A leucine on a helix of Avd, a diversity-generating retroelement protein from Aliarcobacter, offers a greasy spot among histidines and charged side chains. This is where our binder, a nanobody, is modelled to sit. Plausible as they may look, all structures and binding effects here are computed, not measured.

Target: MENRYFLIEKKIKDLISYINIYSKHLPKHEKYVLGEKLRRLSYEILELAITVNKKVFKKTDLTQLNIKHEILRQLVEVSYDLGYVDKVQRYHHLSLLIDELGKMIGSWIKKLPKSGEN

Starting nanobody: EVQLVESGGGTVQPGGSLRLSCEVSGTGFSIFTMGWDRQAPGKQRELVATISSSDITRYADSVKGRFAISRDKDKNTVYLEMNNLKPEDTAVYYCDVLVRYLDSGTIDLSWGQGTQVTVSS

Numbering is sequential along each chain, not by an antibody scheme. Each variant makes one swap in the parent sequence, the best binder so far.

## I56F

I56F: keep or toss? Toss; predicted binding worsens sharply. In CDR2, I56 rests against the target's L96, E100 and K103. A ring could plausibly cover these too, but the variant finds no reliable pose, so contacts cannot explain the loss.

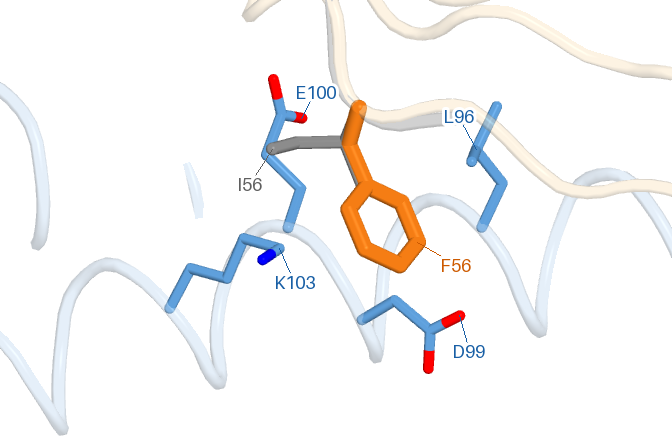
I56F overlaid on the earlier pose, with the old side chain gray, the new orange, and target L96, D99, E100 and K103 blue. Throughout, dashed lines are the polar contacts of just the one model drawn; a bond that most other predictions lack is treated as absent in the text.

## S54L

Would the binder bind better or worse after S54L? Much worse, the prediction says. S54 in CDR2 hydrogen-bonds to the target's E100, while the variant's placement is uncertain. A bulky, greasy leucine probably suits that charged neighbor poorly.

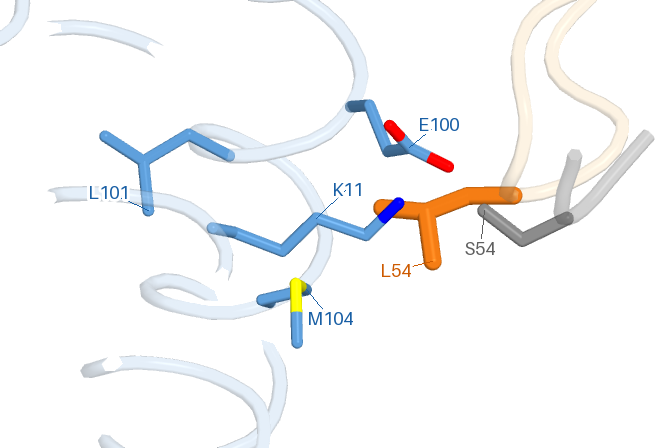
S54L overlaid on the earlier pose, near target K11, E100, L101 and M104.

## S53N

Does S53N make the binder less sticky? Yes, far less in the model. S53, also in CDR2, hydrogen-bonds to the target's K11. Asparagine can form such bonds too, yet no convincing complex emerges, so polarity alone seems insufficient.

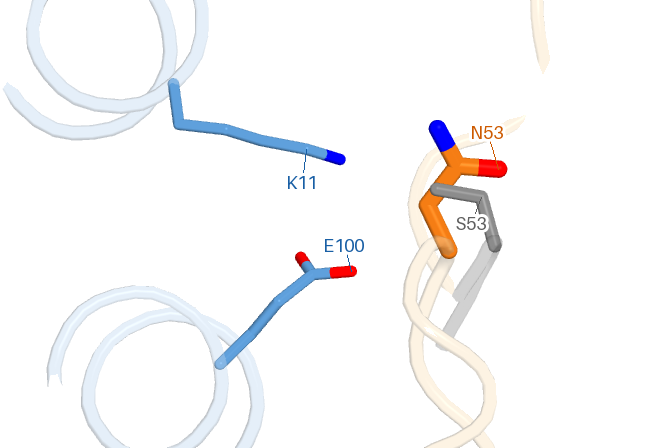
S53N overlaid on the earlier pose, near target K11 and E100.

## L98Y

Is L98Y an improvement or a regression? A large predicted regression. L98 in CDR3 nestles against the target's Y18, H93 and L97. The variant has no dependable pose, perhaps because a rigid, longer tyrosine crowds that space.

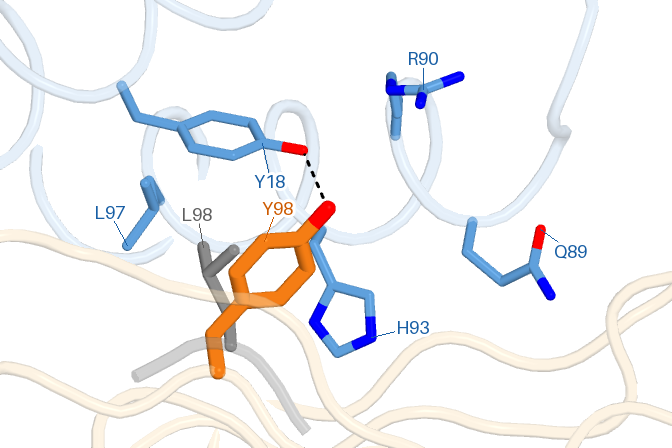
L98Y with target Y18, Q89, R90, H93 and L97.

## T33S

How does T33S fare against the target? Far worse, by computation. T33 in CDR1 hydrogen-bonds to the target's H93 and leans on H93, L96 and L97. Serine retains the hydroxyl but leaves the pose in doubt, suggesting that threonine's methyl supplies useful packing.

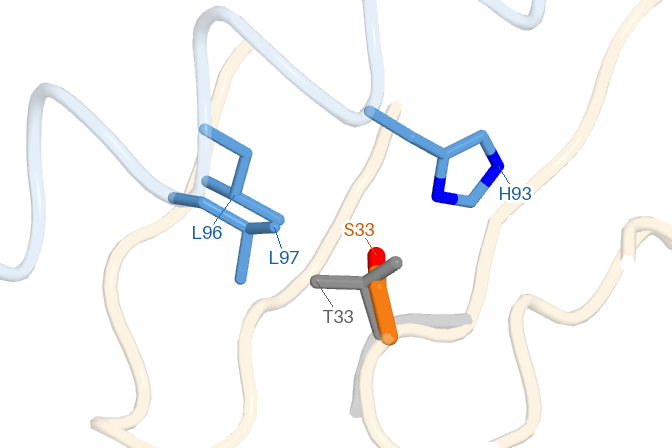
T33S overlaid on the earlier pose, near target H93, L96 and L97.

## R100Q

How does R100Q compare with the parent sequence in affinity? It is predicted to match closely. R100 in CDR3 forms a salt bridge with the target's D14, whereas glutamine makes no lasting contact. The binder's L109 meanwhile reaches target R90. The bridge appears dispensable, but without a gain we retain arginine.

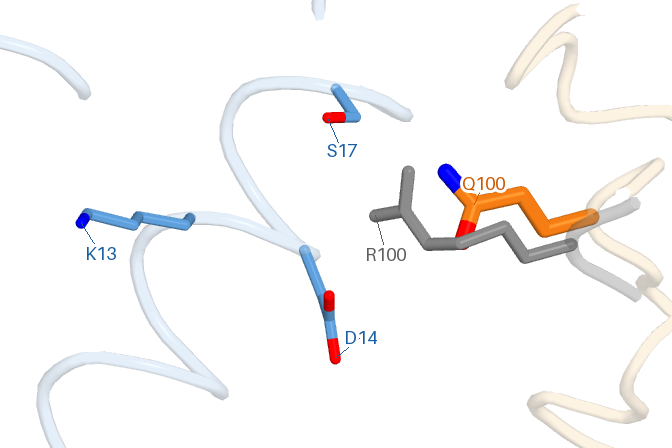
R100Q with target K13, D14 and S17.

## T33V

Should we keep T33V or toss it? Toss; modelled binding falls steeply. Valine mimics threonine's shape but cannot hydrogen-bond to the target's H93, and no trustworthy pose results. Together with T33S, this suggests the position needs both hydroxyl and methyl.

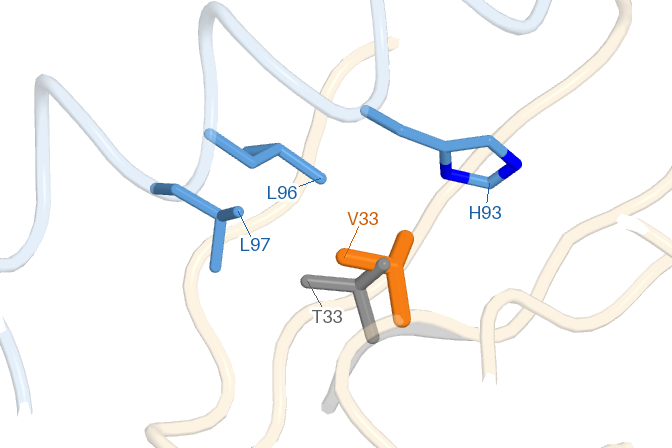
T33V with target H93, L96 and L97.

## S52K

Is binding better or worse after S52K? Much worse, as computed. S52 in CDR2 touches the target's L96 and hydrogen-bonds to E100. Lysine might seem a natural partner for glutamate, but the variant never settles convincingly; its long chain probably cannot fit where serine does.

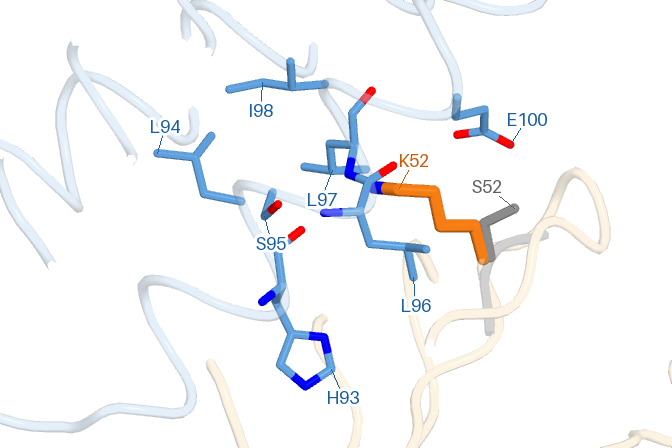
S52K overlaid on the earlier pose, near target H93 through I98 and E100.

## I56R

With I56R, does the binder become less sticky? Yes, it is predicted to. Arginine still lies against the target's L96 and E100 and adds D99, but packing with K103 gives way to likely repulsion between positive charges. Although the binder's S52 gains packing on E100, T33 loses L97, S53 its bond to K11, and S54 its backbone bond to E100.

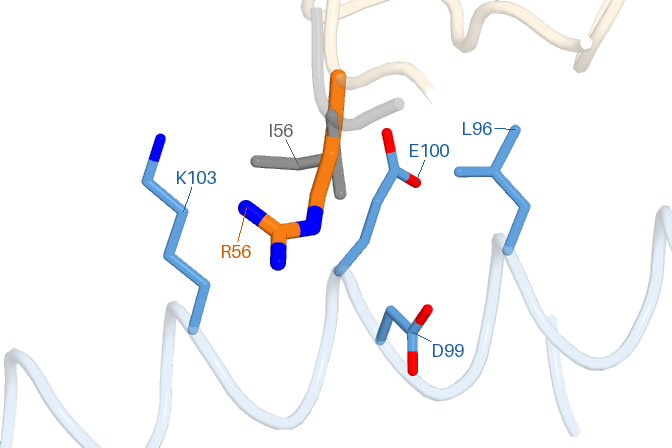
I56R with target L96, D99, E100 and K103.

## F32M

Does F32M improve on the parent sequence or regress? It improves predicted binding, and we carry it forward. In CDR1, phenylalanine touches the target's D14 and L97; methionine touches only D14. Elsewhere the binder's T50 gains L96 and L109 gains R90, while I56 loses L96. Flexible methionine may let the interface resettle, though the contacts offer no clear explanation.

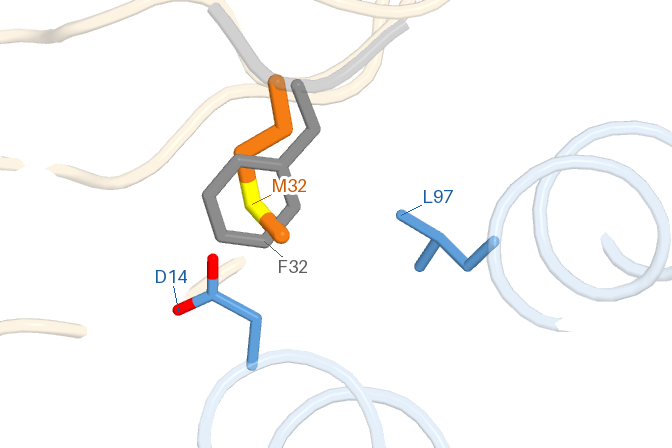
F32M with target D14 and L97.

## S52G

How does S52G fare? Far worse, in the prediction. Glycine removes the side chain that meets the target's L96 and E100, and the binder's position becomes uncertain. Smallness is apparently not enough; the hydroxyl probably matters.

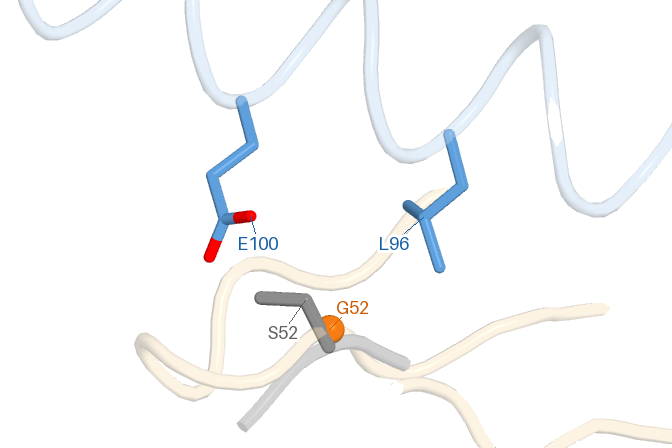
S52G overlaid on the earlier pose, near target L96 and E100.

## I56F with M32

How does I56F compare in affinity now that the parent sequence carries M32? It comes out ahead in predicted affinity, and stays. Isoleucine here touches only the target's E100 and K103; the broad, uncharged ring also covers L96 and D99. The binder's S54 trades a hydrogen bond to E100 for one to K11. Only residue 32 separates this variant from our first, so a swap's value can depend on its background.

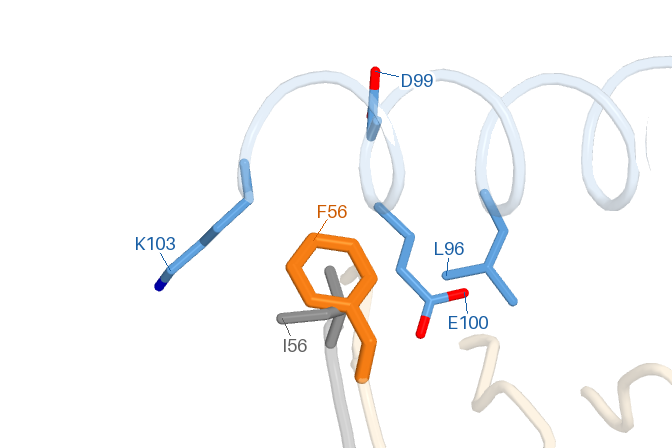
I56F with target L96, D99, E100 and K103.

## I107L

Keep or toss I107L? Toss; expected binding drops severely. I107 in CDR3 lies against the target's S17, Y18 and I21, while the leucine variant has no credible pose. The two side chains are equally large and similarly greasy, so where they branch may be what counts.

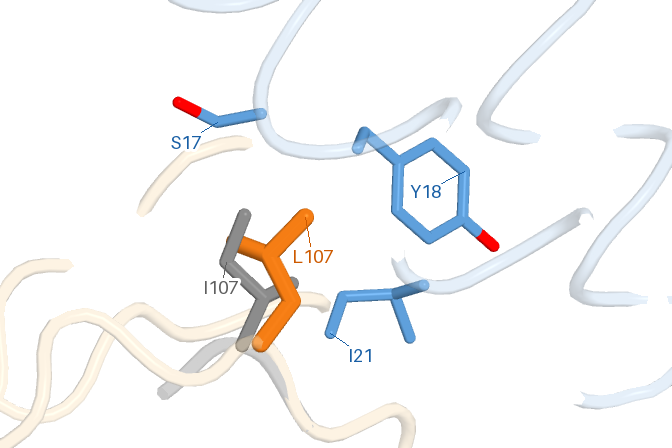
I107L overlaid on the earlier pose, near target S17, Y18 and I21.

## S53D

Would S53D leave the binder binding better or worse? Better, the model says, and it joins the parent sequence. Serine's hydrogen bond to the target's K11 becomes salt bridges with both K10 and K11, apparently outweighing the like charge of nearby D14. The contrast with similarly shaped asparagine points to charge, although that variant had a different parent sequence.

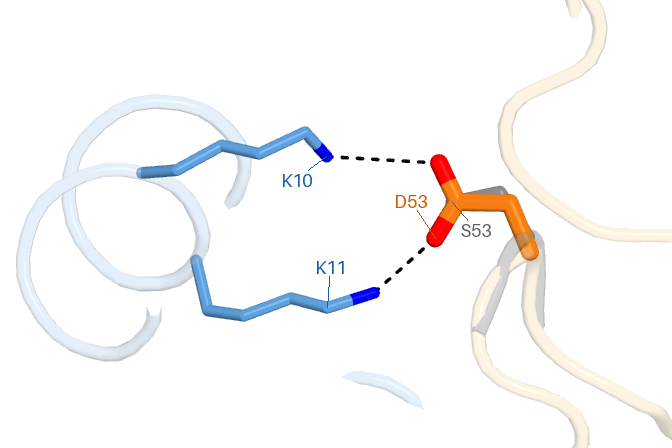
S53D with target K10 and K11.

## S52Y

Does the binder lose stickiness with S52Y? Yes, a great deal by prediction. Tyrosine presses on the target's L96, L97 and E100 but forfeits serine's hydrogen bond. The binder's L98 and I107 gain packing, yet T33 loses L97, S54 loses K11, and D53 now lies near like-charged E100 instead of D14. The ring seems to dislodge its neighbors.

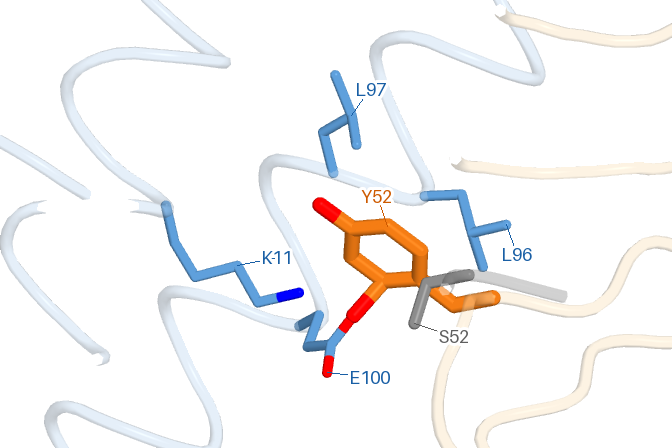
S52Y with target K11, L96, L97 and E100.

## T50S

Is T50S a step forward or back? Neither; it is predicted to perform on par. Both side chains touch the target's L96 from CDR2, and the binder's R58 adds packing against D99. This methyl seems to matter little, and the parent sequence stands.

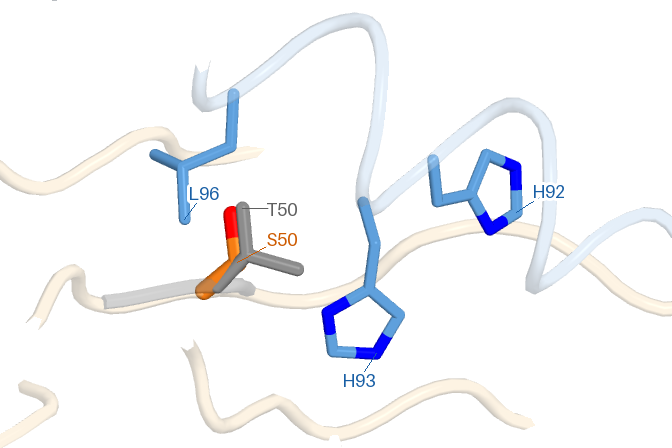
T50S with target H92, H93 and L96.

## What the target wants

The best design combines F32M, I56F and S53D. It has a confidently modelled interface and is predicted to bind far better than the start.

Final nanobody: EVQLVESGGGTVQPGGSLRLSCEVSGTGFSIMTMGWDRQAPGKQRELVATISDSDFTRYADSVKGRFAISRDKDKNTVYLEMNNLKPEDTAVYYCDVLVRYLDSGTIDLSWGQGTQVTVSS

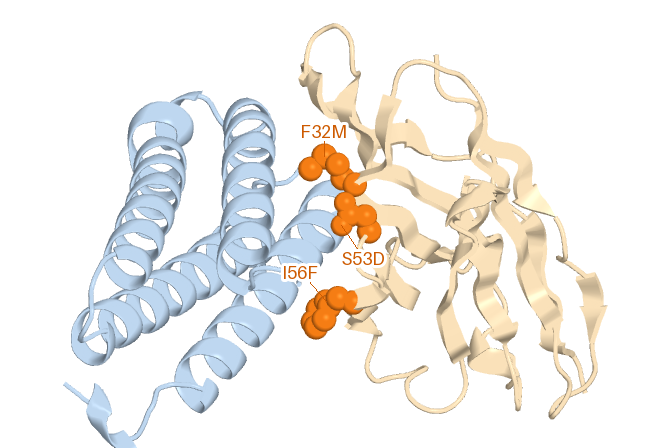
The final complex, with the target pale blue, the binder pale orange and side chains changed from the start as orange spheres.

The predictions favor surrounding the target's L96 with the binder's T33, T50, S52, F56 and R58. They prefer threonine at 33, bonding to H93, and serine at 52, bonding to E100. Position 56 does best with an uncharged ring, provided methionine occupies 32. Aspartate at 53 complements the target's K10 and K11, with a small, polar serine beside it at 54. In CDR3, leucine at 98 and isoleucine at 107 suit the patch around target Y18.

There is latitude for serine at 50 and glutamine at 100. The predictions argue against bulk at 52, 54 or 98, glycine at 52, and positive charge beside the target's K103, and they caution that even near look-alikes at 33 and 107 can be costly.